Redesigning a nanobody against a response regulator domain from a marine sediment metagenome

The binder, a nanobody (VHH), covers a mixed patch on the target, a response regulatory domain-containing protein. An early helix supplies small and greasy side chains beside an asparagine and a histidine. The loop leading into it is positively charged, and a later loop, carrying a lysine and an aspartate, closes the other side. Every structure and outcome described here was computed by a prediction model, and none has been tested at the bench. Residues are numbered sequentially along each chain.

Target sequence: MKILLAEKRKNHISAVKLALTQIKDCECKKISSIIIADDIKKLDKKLKKEKPDILILDGDFISYQTKENISPLKALYPEMSILILTTSFKQEKKFTKVGIEDFISKDSAEKFYNEMVIFLNKESNKKRNR

Starting nanobody: QVQLQESGGGLVQAGGSLRLSCKASGIIFSRSFMTWYRQAPGKERELVALIMPGGTAFTVDSVKGRFTISRDNVQNTVYLEMNNLKPEDTAVYYCNAEPSSRPVQYWGQGTQVTVSS

Backbone model:
Amino acid sequence: MKILLAEKRKNHISAVKLALTQIKDCECKKISSIIIADDIKKLDKKLKKEKPDILILDGDFISYQTKENISPLKALYPEMSILILTTSFKQEKKFTKVGIEDFISKDSAEKFYNEMVIFLNKESNKKRNR
Amino acid sequence: QVQLQESGGGLVQAGGSLRLSCKASGIIFSRSFMTWYRQAPGKERELVALIMPGGTAFTVDSVKGRFTISRDNVQNTVYLEMNNLKPEDTAVYYCNAEPSSRPVQYWGQGTQVTVSS
């Protein structure tokens, strides 16, 4: 699985990378690369170039116009899964309105790791069935 | 006005233990990602451990099982408990904070840890 992480904050990037590289308890050890985009222009370029299986998007990465910025991604990359990393319940609501269903909270220690394992197992199973 | 003050460094024999502390002010500590880095002489600064606002903690493989990062959101303090210290752990240890409100990292001045064999 190729993962693109859209995040501006260095410690948040480090936390997600450490989580993804240190998950030992799932069948999802097929992460081939983790690509970083720290602004919207780099995100667009890297999506076209790398065509990742998974986009992990920080909930604050796109500060407004969520419908205009997220809806095209689902249409342009229908095979790509999108996971939102959130720090508030309000972030989920604006993304669910445009059809995003996968969220993990950065504020919960046990939930963050366990939910990441669950998400990666689900994505690994989709790739295997295709 | 952000201040990070490390303490708890010193000289210790191999196999010994130290607890580093970093007290933070001028940030919303409970919403900040806190990290310990270290820099040995002649080497680049490297990440050692990270703790997320919710308490999820990570350590790099070279210190896994020996070092533990924790936080106290009442005291605005992050800790690094270092056990079974080795000479290769000798470095200046830096506290780092990144508040959730903007992509800016703040650094402490560092504390020296020296492990003699």

In the starting design, the binder's Phe33 (CDR1) and Leu50 (CDR2) lay against the target's Asn11 and Ala15. CDR3 covered the charged loop: Glu98 met Arg9 and Lys10, while Gln105 hydrogen-bonded to Asn11. CDR2 reached across to Ala109 through Thr56.

Trial 1 made the replacement p.Thr59His, near the end of CDR2. It is expected to leave affinity about the same, so the starting design remained the best design so far. Thr59 touched the target through a backbone hydrogen bond to Gln22, and His59 kept that bond. Since the contact never depended on the side chain, a neutral result is unsurprising.

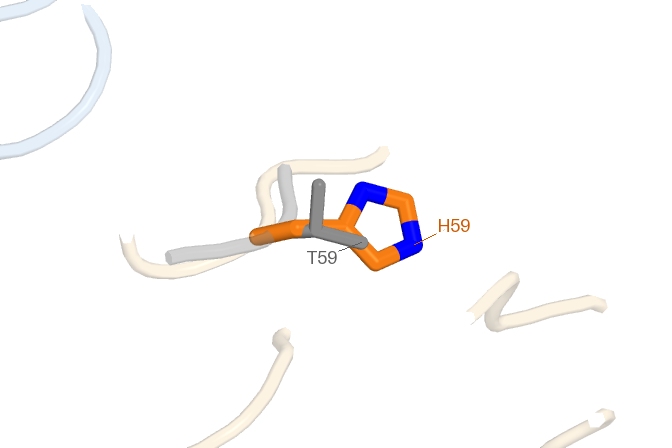
Close-up of p.Thr59His, with the old side chain in gray and the new one in orange; none of the target's residues, which would be blue, is close enough to be drawn. Dashes in these pictures mark polar contacts in a single prediction; a bond that most other predictions lack is treated as absent in the text.

Trial 2 made the replacement p.Gly54Lys at the tip of CDR2. It is expected to reduce affinity greatly, and it was set aside. Gly54 had made only slight contact with the target's Asp107 and Ala109; with Lys54, the model could not place this part of the interface reliably. Lysine's positive charge might have been expected to suit Asp107, so the contacts do not explain the size of the loss.

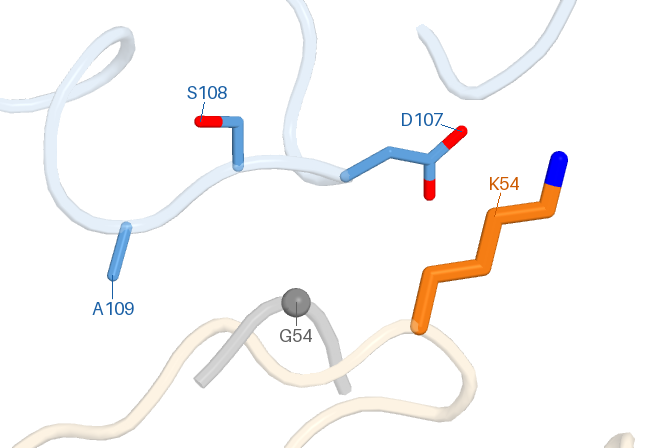
Close-up of p.Gly54Lys beside the target's Asp107, Ser108 and Ala109.

Trial 3 turned to CDR3 with p.Ser100Ile. It is expected to enhance affinity, and it became the best design so far. Ser100 had offered only a backbone hydrogen bond to the target's Arg9. Ile100 kept that bond and added side-chain contacts with Thr87, Lys106 and Asp107, probably because it is larger and greasier than serine. The binder's Arg31 also gained a salt bridge with Asp107, though some hydrogen bonds elsewhere were lost.

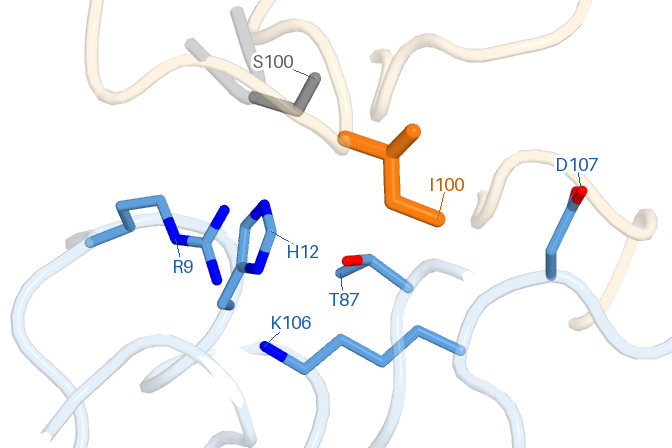
Close-up of p.Ser100Ile with the target's Arg9, His12, Thr87, Lys106 and Asp107.

Trial 4 combined p.Gly54Trp + p.Gly55Asn, neighbors in the CDR2 turn. Together they are expected to reduce affinity, and neither was kept. Trp54 gained contacts with the target's Thr87, Lys106 and Asp107, while Asn55 found no lasting partner. The binder shifted, and Arg31 lost its salt bridge with Asp107. A bulky tryptophan may have forced that shift, but the pair was never separated.

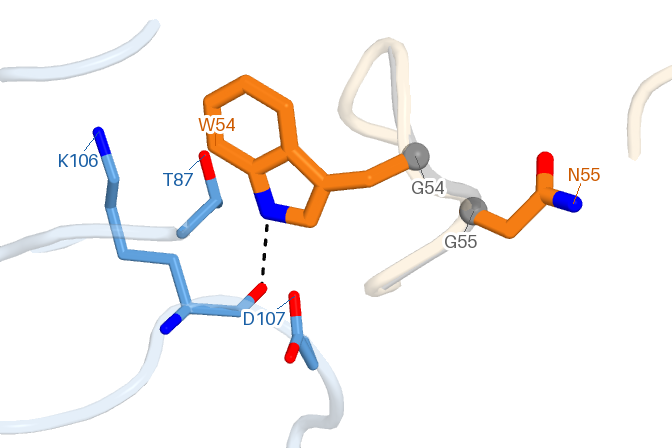
Close-up of p.Gly54Trp + p.Gly55Asn near the target's Thr87, Lys106 and Asp107, with the old binder laid onto the new pose.

Trial 5 returned to p.Gly54Lys, now alongside Ile100. It is again expected to reduce affinity greatly, so the best design so far was unchanged. Gly54 had joined its backbone to that of the target's Glu110; Lys54 gave this up and lay against Asp107 instead. Phe33 lost its contact with Lys106, and Met52 lost Ala15. One new contact with an oppositely charged residue evidently did not compensate in the model, though the contacts alone do not show why the penalty was so large.

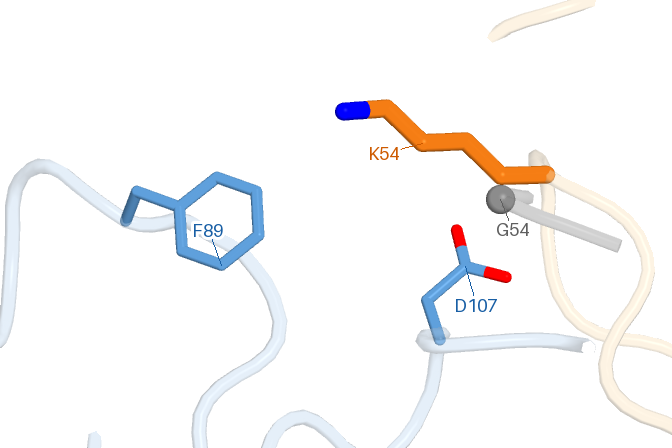
Close-up of p.Gly54Lys near the target's Phe89 and Asp107, with the old binder laid onto the new pose.

Trial 6 paired p.Phe33Ile in CDR1 with p.Phe58Leu in CDR2. The pair is expected to reduce affinity greatly and was not carried forward. Ile33 still touched the target's Asn11 and His12 but lost Ala15 and Lys106. Leu58 kept Leu18 and Ala19 and even added Ala15. Loss of aromatic bulk at position 33 may have contributed, but the trial cannot divide the blame.

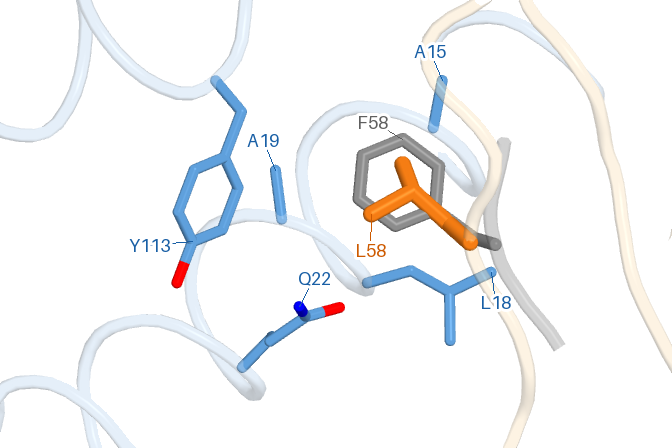
Close-up of p.Phe58Leu with the target's Ala15, Leu18, Ala19, Gln22 and Tyr113.

Trial 7 made the replacement p.Ile100Leu in CDR3. It is expected to leave affinity nearly unchanged, and Ile100 was retained. Leu100 lost the backbone hydrogen bond to the target's Arg9 but still covered Thr87, Lys106 and Asp107. The two side chains are alike in size and greasiness, which probably accounts for the similar result.

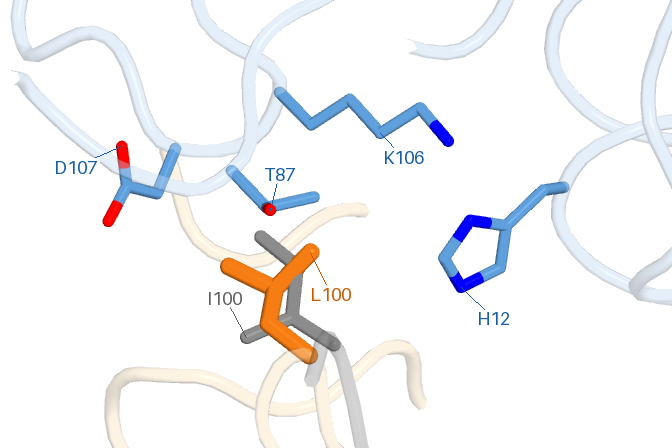
Close-up of p.Ile100Leu with the target's His12, Thr87, Lys106 and Asp107.

Trial 8 joined p.Phe33Met in CDR1 to p.Thr59His in CDR2. The pair is expected to enhance affinity, and both replacements entered the best design so far. Met33 touched fewer target residues than Phe33, keeping Asn11 and His12 but losing Ala15 and Lys106. His59 made a backbone hydrogen bond to Gln22. The binder also resettled: Arg31 let go of Asp107, while Met52 and the backbone of Gly54 took it up. His59 had been neutral alone in the starting design, which hints that Met33 mattered, but the background had since changed and the question stays open.

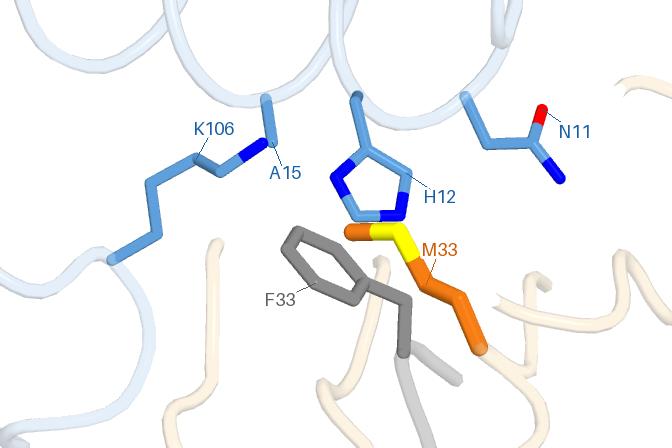
Close-up of p.Phe33Met with the target's Asn11, His12, Ala15 and Lys106.

Trial 9 made the replacement p.Glu98Ile in CDR3. It is expected to reduce affinity greatly, and Glu98 was kept. That glutamate had lain beside the target's Arg9 and Asn11, with its side chain hydrogen-bonded to the backbone of Lys10 and Asn11. With Ile98, the model gave no dependable placement. Isoleucine has neither the negative charge to suit this basic loop nor a polar group to replace those hydrogen bonds, which likely explains the loss.

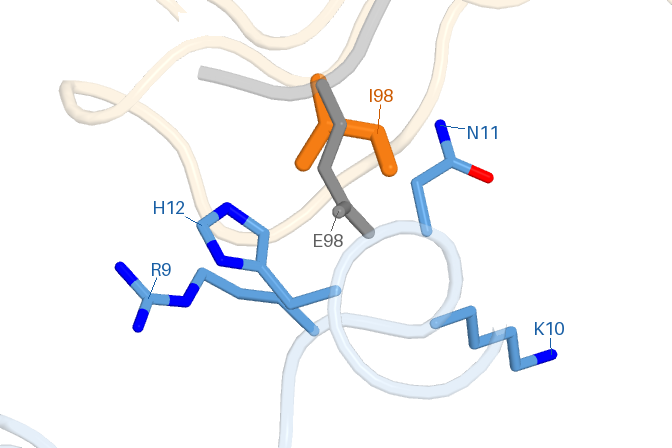
Close-up of p.Glu98Ile near the target's Arg9, Lys10, Asn11 and His12, with the variant laid onto the earlier design's pose.

Trial 10 made the replacement p.Ile100Tyr in CDR3. It is expected to enhance affinity, and Tyr100 joined the best design so far. After the earlier resettling, Ile100 had kept only its backbone hydrogen bond to the target's Arg9. Tyr100 retained that bond and also lay against His12 and Thr87, as a larger, aromatic side chain plausibly could. There were small costs: Pro103 lost Lys8, and the binder's Asp61 came near the like-charged Asp25.

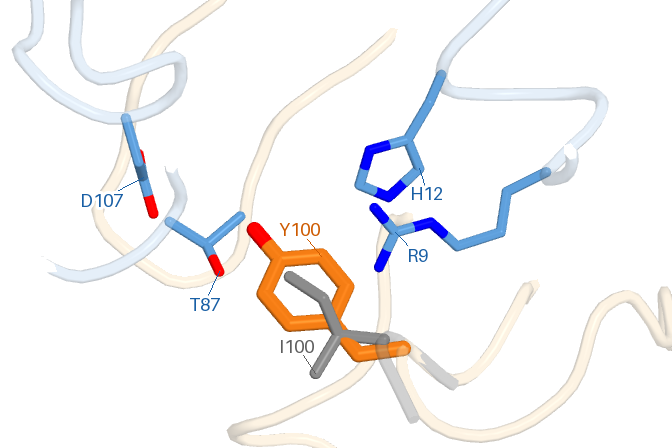
Close-up of p.Ile100Tyr with the target's Arg9, His12, Thr87 and Asp107.

Trial 11 made the replacement p.Thr56Ile in CDR2. It is expected to reduce affinity greatly, and Thr56 stayed. The threonine had hydrogen-bonded to Asp107 and to the backbone of Ser108 and Ala109. Ile56 exchanged these bonds for greasy contacts, including Phe112, and neighboring Gly54 lost its bond to Asp107. The loss of polar partners is a reasonable explanation, though only a partial one.

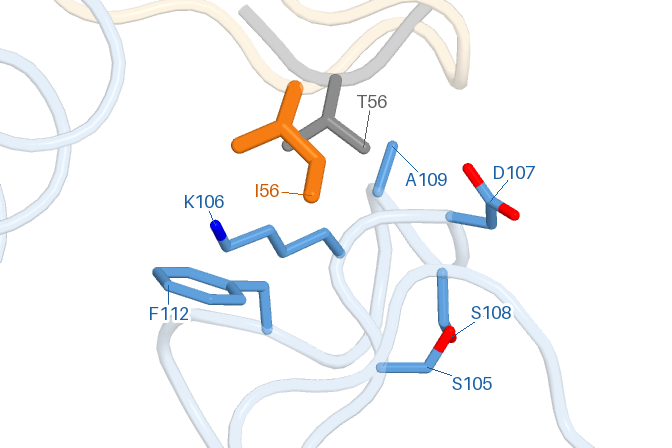
Close-up of p.Thr56Ile with the target's Ser105, Lys106, Asp107, Ser108, Ala109 and Phe112.

Trial 12 combined p.Gly54Lys + p.Thr56Leu, both in CDR2. The pair is expected to make little difference to affinity, and the best design so far was left as it was. Lys54 lay against the target's Asp107, while Leu56 gave up threonine's hydrogen bonds for contacts with Lys106, Ala109, Phe112 and Tyr113. Both positions had responded badly to other changes, and the contacts do not show why this combination was tolerated.

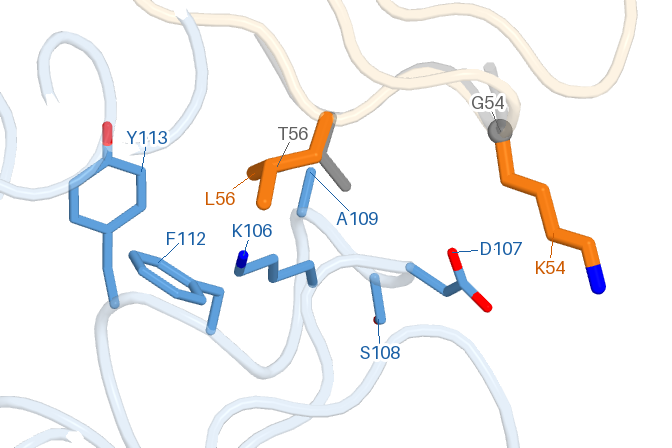
Close-up of p.Gly54Lys + p.Thr56Leu with the target's Lys106, Asp107, Ser108, Ala109, Phe112 and Tyr113.

Trial 13 combined p.Gly54His in CDR2 with p.Glu98His in CDR3. Together they are expected to reduce affinity greatly, and neither was adopted. The model could not settle either histidine against the target. Replacing Glu98 removed a negative charge from beside Arg9 and Lys10, a likely contributor, but the share due to His54 is unknown.

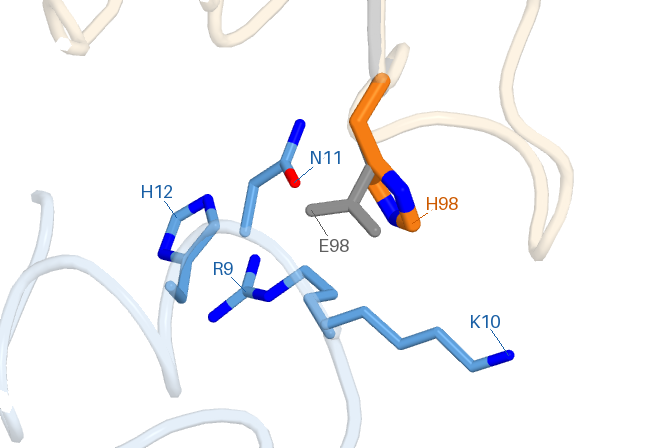
Close-up of p.Glu98His near the target's Arg9, Lys10, Asn11 and His12, with the variant laid onto the earlier design's pose.

Trial 14 combined p.Leu50Tyr in CDR2 with p.Gln105Asn in CDR3. The pair is expected to reduce affinity greatly, so both original residues remained. Leu50 had rested on the target's Asn11 and Ala15, and Gln105 had touched Lys10 and hydrogen-bonded to Asn11; neither newcomer could be placed with confidence. Tyrosine is bulkier than leucine and asparagine shorter than glutamine, so either may have fitted poorly.

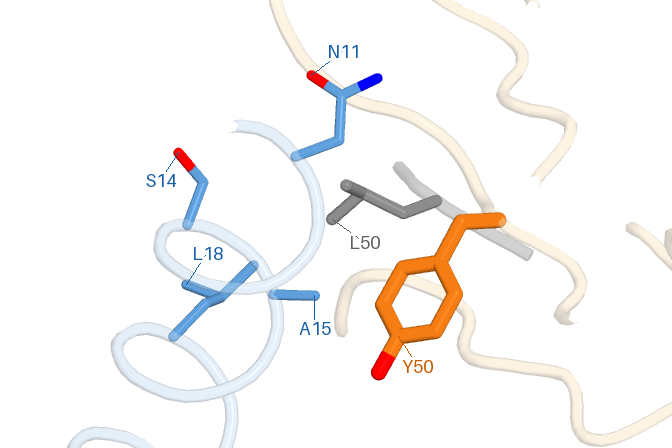
Close-up of p.Leu50Tyr with the target's Asn11, Ser14, Ala15 and Leu18.

Trial 15 made the replacement p.Thr56Tyr in CDR2. It is expected to reduce affinity, and Thr56 was retained. Tyr56 lay against the target's Ala109, Phe112 and Tyr113 but lost threonine's hydrogen bonds, while Met52 and Gly54 lost contact with Asp107. Tyr100 gained a hydrogen bond to Asp107, evidently too little to offset the lost polar contacts.

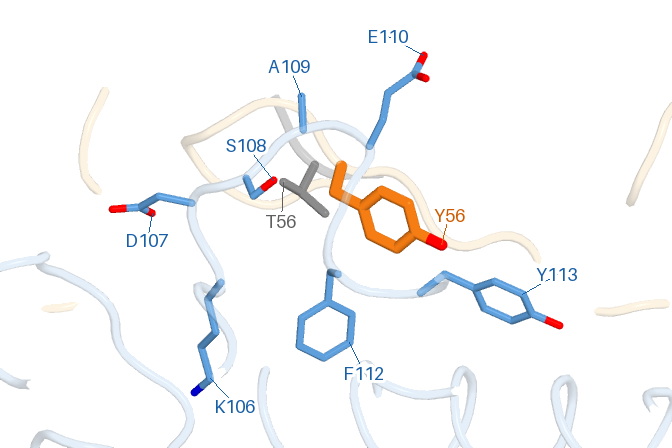
Close-up of p.Thr56Tyr with the target's Lys106, Asp107, Ser108, Ala109, Glu110, Phe112 and Tyr113.

The overall best was therefore the design from trial 10, which differs from the start by p.Phe33Met + p.Thr59His + p.Ser100Tyr. It is expected to enhance affinity greatly over the starting design.

Final nanobody: QVQLQESGGGLVQAGGSLRLSCKASGIIFSRSMMTWYRQAPGKERELVALIMPGGTAFHVDSVKGRFTISRDNVQNTVYLEMNNLKPEDTAVYYCNAEPYSRPVQYWGQGTQVTVSS

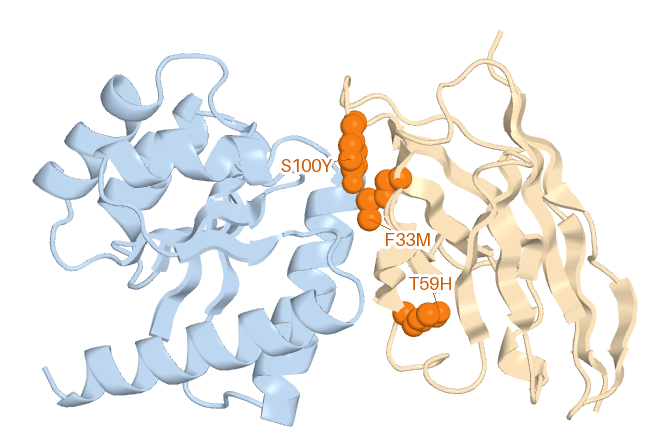
The whole final complex, with the target in pale blue, the binder in pale orange, and the side chains that differ from the start as orange spheres.

What the predictions favor for this target is a binder that matches each part of the patch separately. Against the basic loop at Arg9 and Lys10, they favor a negatively charged residue that can also hydrogen-bond, and Glu98 fills that role; isoleucine there was costly, and histidine fared badly in a pair. At position 100, serine was weakest, isoleucine and leucine were similar, and tyrosine did best, so a large side chain facing His12 and Thr87 looks worthwhile. Thr56 appears valuable for its hydrogen bonds around Asp107 to Ala109: isoleucine and tyrosine both lost ground, although leucine was tolerated alongside Lys54.

Gly54 is best left small. Lysine alone was harmful in two backgrounds, and no larger residue tried there, alone or in a pair, brought a gain. Near Asn11 and Ala15, the predictions support keeping Leu50 and Gln105, though these were changed only together. Met33 and His59 are favored as a pair, with their separate shares unresolved. Above all, the trials caution against trading well-placed hydrogen bonds for greasy contact, or assuming that an added charge opposite Asp107 must help.